# Reading a Modelled Minibinder Interface on AseR

The target is the HTH-type transcriptional repressor AseR, a bacterial protein; the sequence may cover one domain of it: MRTTGNNFSLEGGLKALAEPTRLTILALLSKYDQLCVGQLVDALGLPQAGVSQHLRVLRYQGIVKVEREGQWAYYGIVPDRVNQITKKVQDIIKGDCQISKEIIRSLETSTIKHPRHSSENRK

The starting binder is a 92-residue minibinder: QSMIAEAIETMEPEGREALRRIVAEVKGGSPSEETVRRAVEAIAREYDLEGKPDPRRAGFQFLMQLLALDEEFGFTPAREEALRRAYARLRQ

In silico complex, binder last:
């Protein structure tokens, strides 16, 4: 569990989401708000260790949180983190992401002959 | 995708070292009792198994599942038997 410097990377978040079982877990948590490990094991029909590890990956990236009520641990989505991940991807696609001047310079000084890489091309 | 690698990445430093070491020793075919003990206890802490009636057994069963689920580890019958034998010595 991370205790300090909770600075979650975009890469880590995307890696956590790039797994079909983890996406299914998120869909279930979205539909039912909160579920415990046992409910997820029952729904997915997978070994408990596998489900528990998937949840740990999501929790490590701040995508899910756990709340305890008595002896039960319930998992839920953290909407702000999910929105942060999707917004960062959208910023890249919209061209709102800062790209290093060295990368831009390398592309703009390329000598590869290709008509699509002219000042007349649209983004 | 390596389920073991993902587990290591999400553990506290003590758990990371314990898991790395048991993975290496099982691959080598001669896991020691001490390395098994450290790994199962770390797993019990990291996966909230300490409330079970027998946390070492729960941690061991969890470890067996992680190794079997990992597509890259190669949890052969020989490696499984070596690990079970080392764990059996802990029960004494």
């Amino acid at each position: 569990m991370r205790t300090t410097g909770n600075n979650f990377s975009l890469e880590g978040g995307l890696k956590a989401l790039a797994e079909p079982t983890r996406l299914t877990i998120l869909a279930l948590l979205s539909k039912y708000d909160q579920l415990c490990v046992g409910q997820l094991v029952d729904a997915l029909g997978l070994p408990q260790a596998g489900v528990s590890q998937h949840l740990r990956v999501l929790r490590y990236q701040g995508i899910v949180k756990v709340e305890r009520e008595g002896q039960w641990a319930y998992y839920g989505i953290v909407p702000d983190r999910v929105n942060q991940i999707t917004k960062k991807v959208q910023d890249i696609i919209k061209g709102d992401c800062q790209i290093s001047k060295e990368i831009i310079r390398s592309l703009e000084t390329s000598t590869i002959k290709h008509p699509r890489h002219s000042s007349e091309n649209r983004k | 995708q390596s389920m073991i690698a993902e587990a290591i990445e999400t553990m506290e430093p003590e758990g990371r070292e314990a898991l790395r070491r048991i993975v290496a020793e099982v691959k080598g075919g001669s896991p020691s009792e001490e390395t098994v003990r450290r790994a199962v206890e770390a797993i019990a802490r990291e996966y909230d198994l300490e409330g079970k009636p027998d946390p070492r057994r729960a941690g061991f069963q969890f470890l067996m599942q992680l190794l079997a689920l990992d597509e890259e580890f190669g949890f052969t019958p020989a490696r499984e038997e070596a690990l079970r034998r080392a764990y059996a010595r802990l029960r004494q």

Structures and outcomes here are all computed, not measured: the effect of each substitution is inferred from how a structure prediction model rates the modelled interface, and whether any of these designs really binds is unknown.

## Binder helices 1 to 4, facing target Ala49 to Tyr60

What happens to the starting design, the first reference, when A7E/R16A/E46D alters helices 1, 2 and 3 together? Predicted binding is greatly reduced, and the starting design stays the reference. In it, binder Ala7 and Arg16 only graze target Gln53 and Tyr60, while binder Glu46 forms a salt bridge with target Arg56 and a backbone hydrogen bond to the same residue. The variant has no reliably modelled placement, so its new contacts cannot be read. Asp46 keeps the negative charge on a shorter side chain, which may pair less well with Arg56, but the three changes cannot be separated.

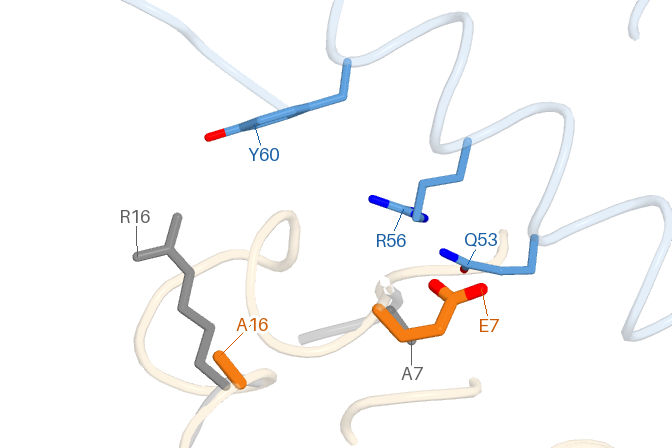
Close-up of A7E and R16A, with the variant laid onto the earlier design's pose, the old side chains gray, the new ones orange and target residues Gln53, Arg56 and Tyr60 blue. Each close-up shows one of several predicted models, with close polar atoms joined by dashes; the discussion ignores those that don't recur across predictions.

F62Y adds a single hydroxyl to an aromatic ring on helix 4. Does the reference gain from it? No: the substitution is predicted to weaken binding by a large margin, and it is not kept. Binder Phe62 lies against target Ala49 and Ser52 in the reference, whereas the model finds no dependable pose with Tyr62. A plausible reason is that the polar hydroxyl is poorly accommodated in this particular setting.

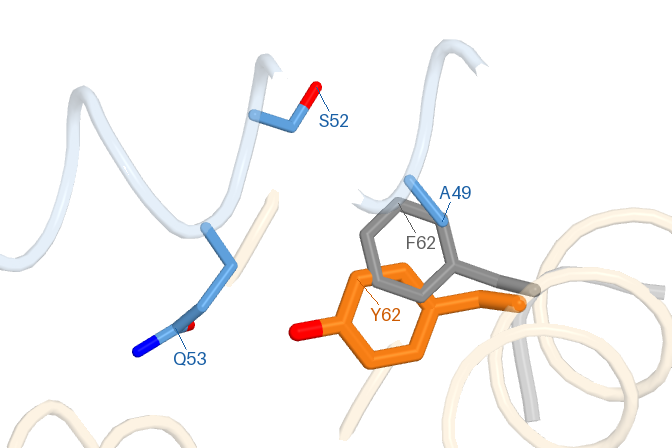
Close-up of F62Y, with the variant laid onto the earlier design's pose and target residues Ala49, Ser52 and Gln53 shown.

## The binder loop at position 48, near target Arg68

D48E keeps the charge of a loop residue but lengthens its side chain. How does the design respond? Predicted binding is improved, and the design with Glu48 becomes the reference. The contacts do not explain this neatly. Binder Asp48 makes a salt bridge with target Arg68, while Glu48 makes only slight contact with that arginine. Elsewhere, binder Gln65 now also contacts target Pro47. The longer acid may simply have more reach among nearby positive charges, but that remains a guess.

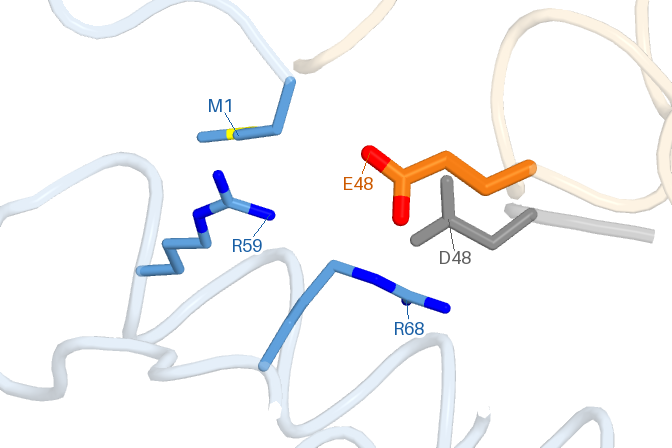
Close-up of D48E, with target residues Met1, Arg59 and Arg68 shown.

## Helix 1 and its neighbors, near target Arg22, Gln53 and Tyr60

Now E9W/R16E/Y47F changes helices 1, 2 and 3 of the new reference. Is the set worth keeping? It brings a large predicted loss, so the reference stands. Binder Glu9 and Arg16 each touch target Tyr60 only lightly, but binder Tyr47 hydrogen-bonds to target Gln53 and packs against Gln53 and Arg56. No trustworthy pose emerges for the variant. Phenylalanine has no hydroxyl with which to keep the Gln53 bond, a possible cost here, though the other two changes may matter as much.

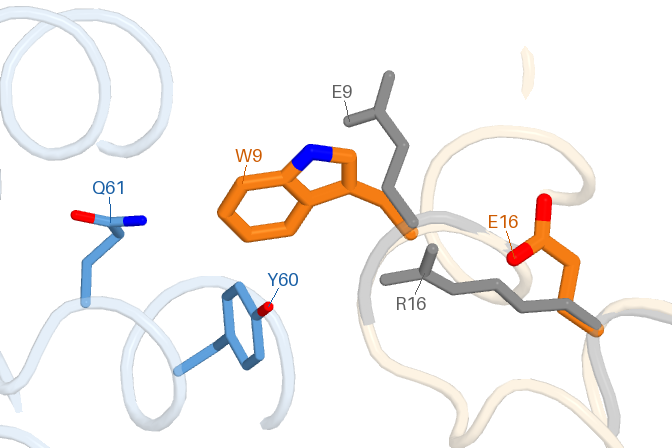
Close-up of E9W and R16E, with the variant laid onto the earlier design's pose and target residues Tyr60 and Gln61 shown.

What if two lysines enter at once, one on helix 1 and one on helix 4, alongside a tyrosine, as in E6K/F62Y/L69K? Binding is predicted to be far weaker, and the set is dropped. In the reference, binder Glu6 forms a salt bridge with target Arg22 and packs against Val57; Phe62 covers Ala49 and Ser52; Leu69 rests on Pro47. The variant's placement is too uncertain to show what replaces these contacts. Lys6 would set positive charge against positive Arg22, a likely source of repulsion, but the step does not isolate it.

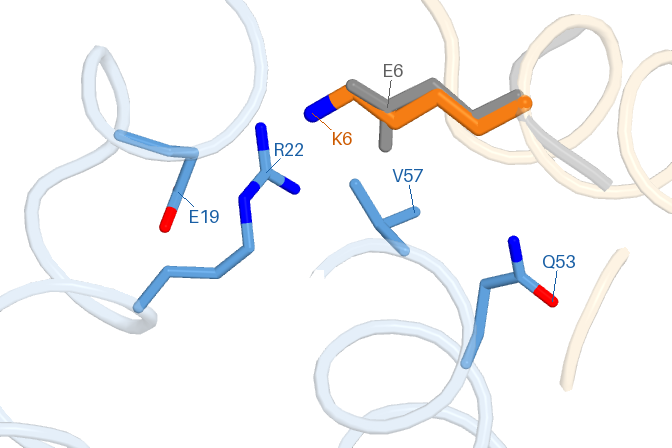
Close-up of E6K, with the variant laid onto the earlier design's pose and target residues Glu19, Arg22, Gln53 and Val57 shown.

E9R/Y47W/F62Y puts an arginine on helix 1, a tryptophan on helix 3 and a tyrosine on helix 4. What does the prediction say? Again a large loss, with the reference unchanged. Binder Tyr47 is the best connected of the three replaced residues, with its hydrogen bond to target Gln53 and its packing on Gln53 and Arg56; Phe62 packs on Ala49 and Ser52, and Glu9 just brushes Tyr60. None of the new contacts can be read with confidence. Trp47 is bulkier than tyrosine and may not fit the same space, though the loss belongs to the set as a whole.

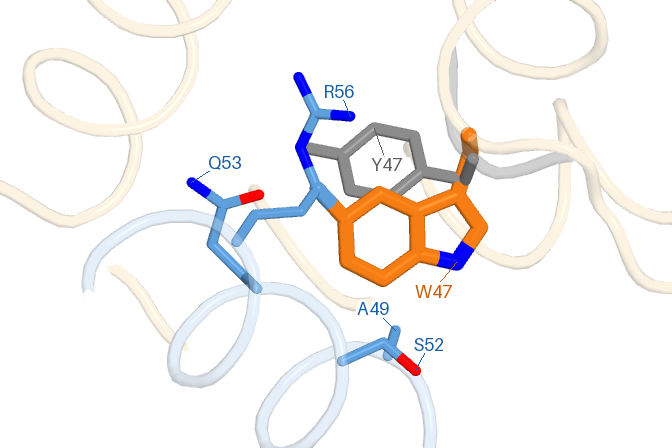
Close-up of Y47W, with target residues Ala49, Ser52, Gln53 and Arg56 shown.

Can E6M/F62M/Q65T, which places methionines on helices 1 and 4 and a threonine on helix 4, hold the interface together? Predicted binding falls sharply, and the reference is retained. It relies on binder Glu6 for the salt bridge with target Arg22, on Phe62 for packing on Ala49 and Ser52, and on the Gln65 side chain for a hydrogen bond to the backbone of Ala49. With the variant's pose unresolved, the fate of each is unknown. Uncharged Met6 cannot form the salt bridge, which probably contributes, but so may the other two changes.

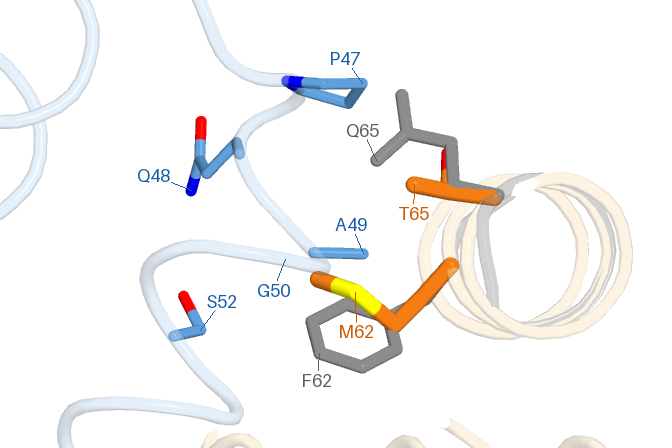
Close-up of Q65T and F62M, with the variant laid onto the earlier design's pose and target residues Pro47, Gln48, Ala49, Gly50 and Ser52 shown.

E9W on its own swaps a helix 1 acid for a large aromatic. What does that do? By itself, it is predicted to weaken binding greatly, so Glu9 stays in the reference. That glutamate has only a marginal contact with target Tyr60, so little is given up directly, and the model offers no firm pose from which to read the tryptophan's contacts. The extra bulk may not be accommodated with the present neighbors.

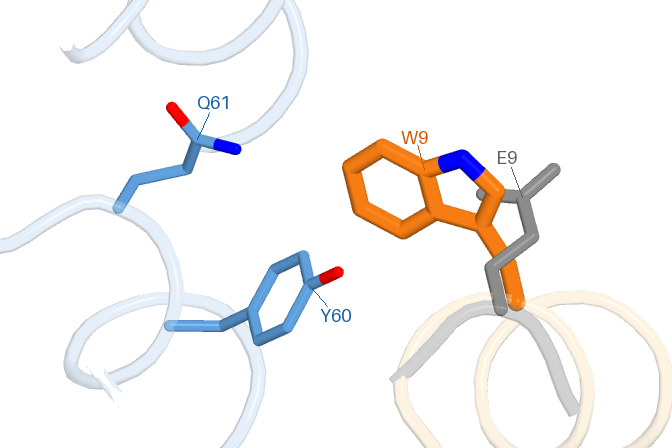
Close-up of E9W, with the variant laid onto the earlier design's pose and target residues Tyr60 and Gln61 shown.

## From helix 4 to the helix 1 end, near target Ala49 and Arg2

Does F62Y fare differently now that the reference carries Glu48? It does not: a large predicted loss follows again, and Phe62 is kept. The packing of binder Phe62 on target Ala49 and Ser52 is replaced by nothing that can be read reliably. As before, the added polarity may lack a suitable setting, and Glu48 alone does not supply one.

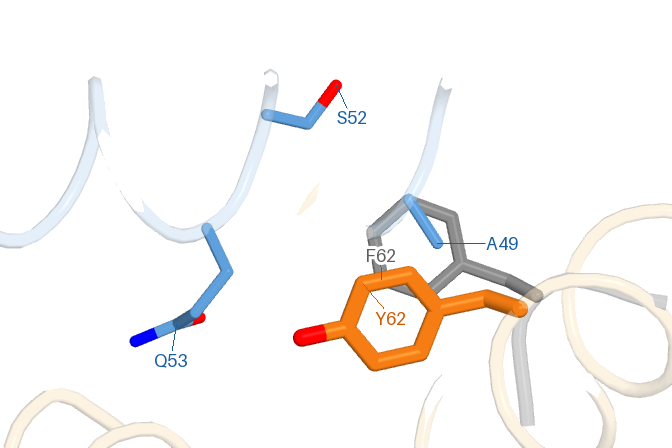
Close-up of F62Y, with the variant laid onto the earlier design's pose and target residues Ala49, Ser52 and Gln53 shown.

E12K reverses the charge of a loop residue just beyond helix 1. Is the interface sensitive there? Very much so: predicted binding is greatly reduced, and the reference remains as it was. Binder Glu12 makes only a slight contact with target Arg2, and Lys12 leaves the model without a settled pose. Like charges near Arg2 would be expected to repel, which could account for at least part of the loss.

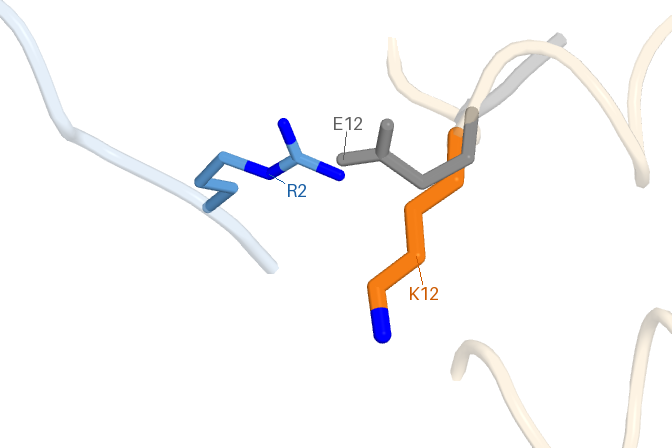
Close-up of E12K, with the variant laid onto the earlier design's pose and target residue Arg2 shown.

Y47F removes one hydroxyl from helix 3 and changes nothing else. How much does the reference depend on it? Heavily, it seems: the computed result is far worse, and Tyr47 stays. In the reference it hydrogen-bonds to target Gln53 while packing on Gln53 and Arg56. Phenylalanine cannot make that bond, and in this background nothing evident compensates, although the variant's own contacts are too uncertain to check.

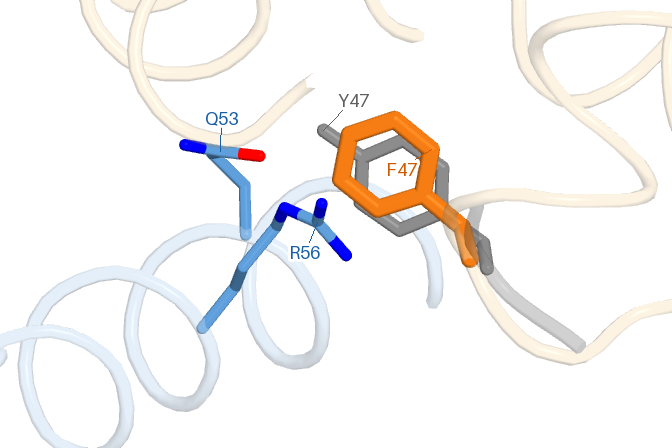
Close-up of Y47F, with the variant laid onto the earlier design's pose and target residues Gln53 and Arg56 shown.

What follows from M3S/E46T/L69H, which changes helices 1, 3 and 4 together? A large predicted loss, leaving the reference in place. Binder Met3 packs on target Gly50 and Gln53, Glu46 pairs with Arg56, and Leu69 covers Pro47; no confident arrangement replaces them. Serine offers much less nonpolar surface than methionine, and threonine has no charge for Arg56, so weaker contact is a reasonable inference, with no way to divide the blame.

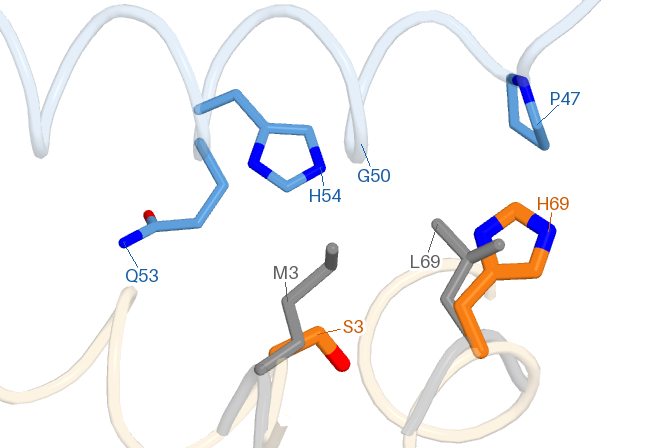
Close-up of M3S and L69H, with the variant laid onto the earlier design's pose and target residues Pro47, Gly50, Gln53 and His54 shown.

## The aromatic positions and their surroundings

M3F/E9W/F62Y places three aromatic residues on helices 1 and 4 at once. Where does this leave the design? Predicted binding is improved, and all three substitutions enter the reference. Binder Phe3 keeps the contacts with target Gly50 and Gln53 and adds His54. Trp9 now packs on Gly12, Lys15, Val57, Tyr60 and Gln61, with a backbone hydrogen bond to Tyr60. Tyr62 still packs on Ala49 and hydrogen-bonds to Gln48 and Ser52, while Glu48 gains a salt bridge with Arg59. The larger aromatic surface probably helps, but as a set: E9W and F62Y each did poorly alone, and M3F has not been tried by itself.

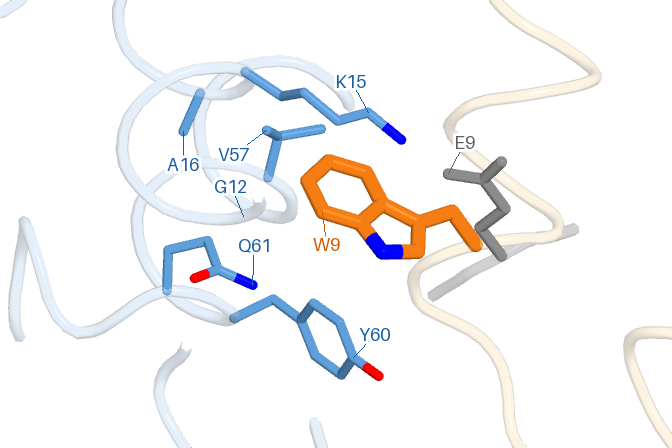
Close-up of E9W, with target residues Gly12, Lys15, Ala16, Val57, Tyr60 and Gln61 shown.

With those aromatics in place, can the reference take Q1S/Y47F/R79Q, at the start of the chain, on helix 3 and on helix 5? Predicted binding is reduced by a wide margin, and the set is discarded. The binder shifts on the target. Phe47 packs only on target Arg56, without Tyr47's hydrogen bond to Gln53 or its packing there. Tyr62 loses its bond to Gln48, Gln65 its contact with Pro47, and Leu66 its contact with Ala49. Ser1 gives up slight contacts with Glu19, Arg22 and His54, while position 79 touches nothing on the target before or after. Losing the Tyr47 hydroxyl may contribute, but the contacts do not show what causes the shift.

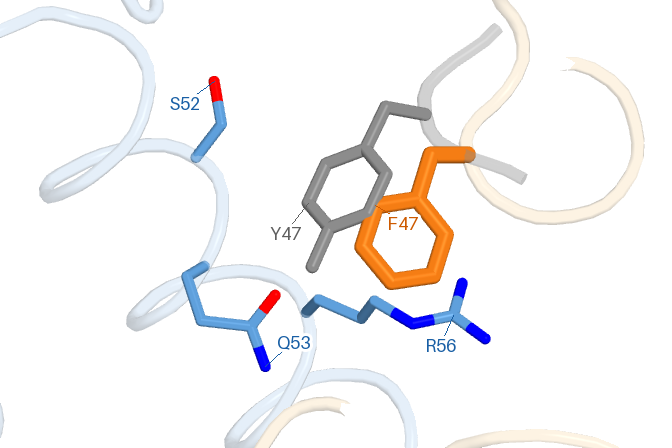
Close-up of Y47F, with target residues Ser52, Gln53 and Arg56 shown.

E6D/E46Q/L66M makes three modest-looking changes on helices 1, 3 and 4. Are they tolerated? The model predicts much weaker binding, and the reference holds. There, binder Glu6 pairs with target Arg22, packs on Val57 and makes a backbone hydrogen bond to Gln53; Glu46 pairs with Arg56; Leu66 packs on Ala49 and Gln53. The variant lacks a dependable pose. Glutamine is neutral and cannot keep a salt bridge with Arg56, a likely handicap, though the shorter Asp6 and the new Met66 could matter too.

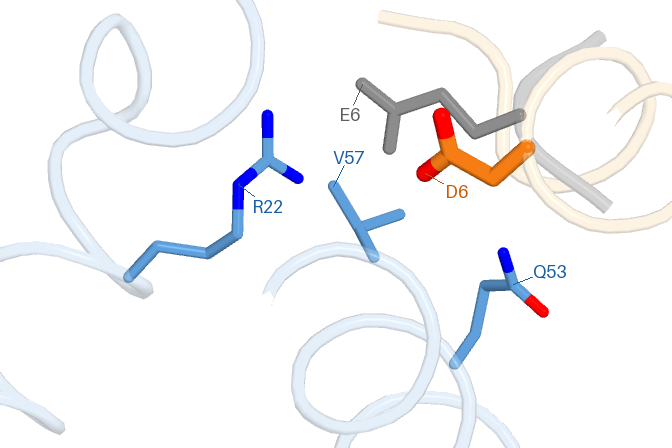
Close-up of E6D, with the variant laid onto the earlier design's pose and target residues Arg22, Gln53 and Val57 shown.

Q1S/Y47F/K52Q repeats two earlier substitutions but pairs them with a loop change at position 52. Does the result differ? This set is predicted to strengthen binding, and it becomes the reference. Phe47 loses the hydrogen bond to target Gln53 yet packs on Ser52, Gln53 and Arg56, and binder Thr10 gains a hydrogen bond to Gln53 that may partly compensate. Ser1 has no steady target contact, and neither Lys52 nor Gln52 touches the target, so the contacts do not explain why this set succeeds where the one with R79Q did not.

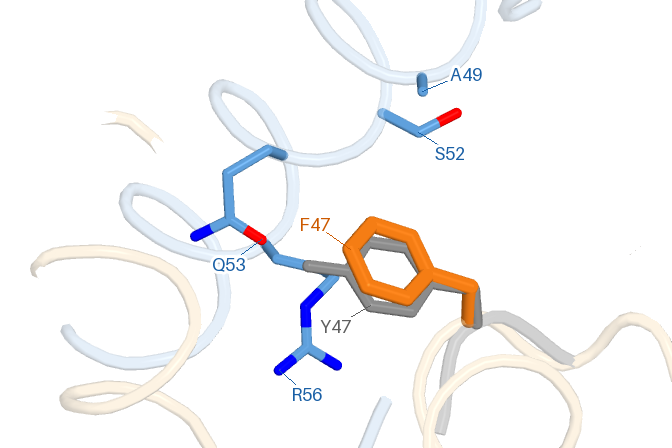
Close-up of Y47F, with target residues Ala49, Ser52, Gln53 and Arg56 shown.

This last design is the best overall, with predicted binding far stronger than that of the starting design: SSFIAEAIWTMEPEGREALRRIVAEVKGGSPSEETVRRAVEAIAREFELEGQPDPRRAGFQYLMQLLALDEEFGFTPAREEALRRAYARLRQ

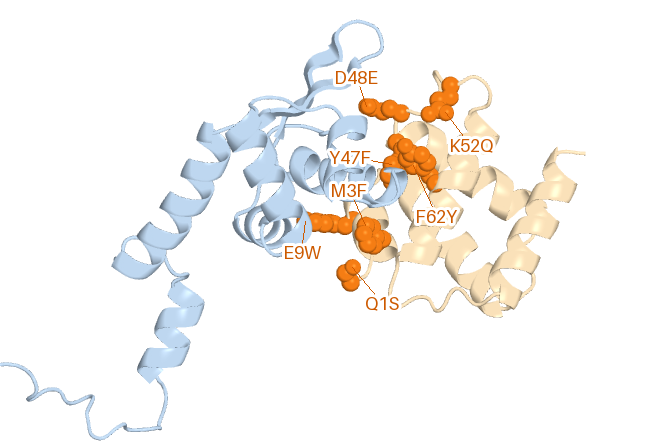
The whole final complex, with the target pale blue, the binder pale orange and the side chains that differ from the start shown as orange spheres.

## What this target wants from a binder

The predictions favor acids facing the target's arginines. Glu6 pairs with Arg22, Glu46 with Arg56, and Glu48 with Arg59 and Arg68 in the final model. Glutamate at 48 is supported by a substitution tested alone. At 6 and 46, every replacement tried came with a large predicted loss, including the shorter aspartate, but always alongside other changes. Lysine at 12, near Arg2, did poorly alone, so added positive charge is best avoided there.

They also favor aromatic surface at 3, 9, 47 and 62, with a caution about context. Trp9 and Tyr62 each did poorly alone and appear in a better design only together with Phe3. Phe47 did poorly alone, and later succeeded in one set and failed in another. These residues are better designed as a group than one by one.

Along helix 4, Gln65 reaches the backbone of Ala49, while Leu66 and Leu69 supply nonpolar contact with Ala49, Gln53 and Pro47. Replacements at these three positions appeared only in sets that lost, so keeping them is the cautious choice, not a proven need. Thr10, which bonds to Gln53 and Arg56, was never varied. Finally, a residue that touches nothing on the target is not automatically free to change: two sets differing only in such positions gave opposite predictions.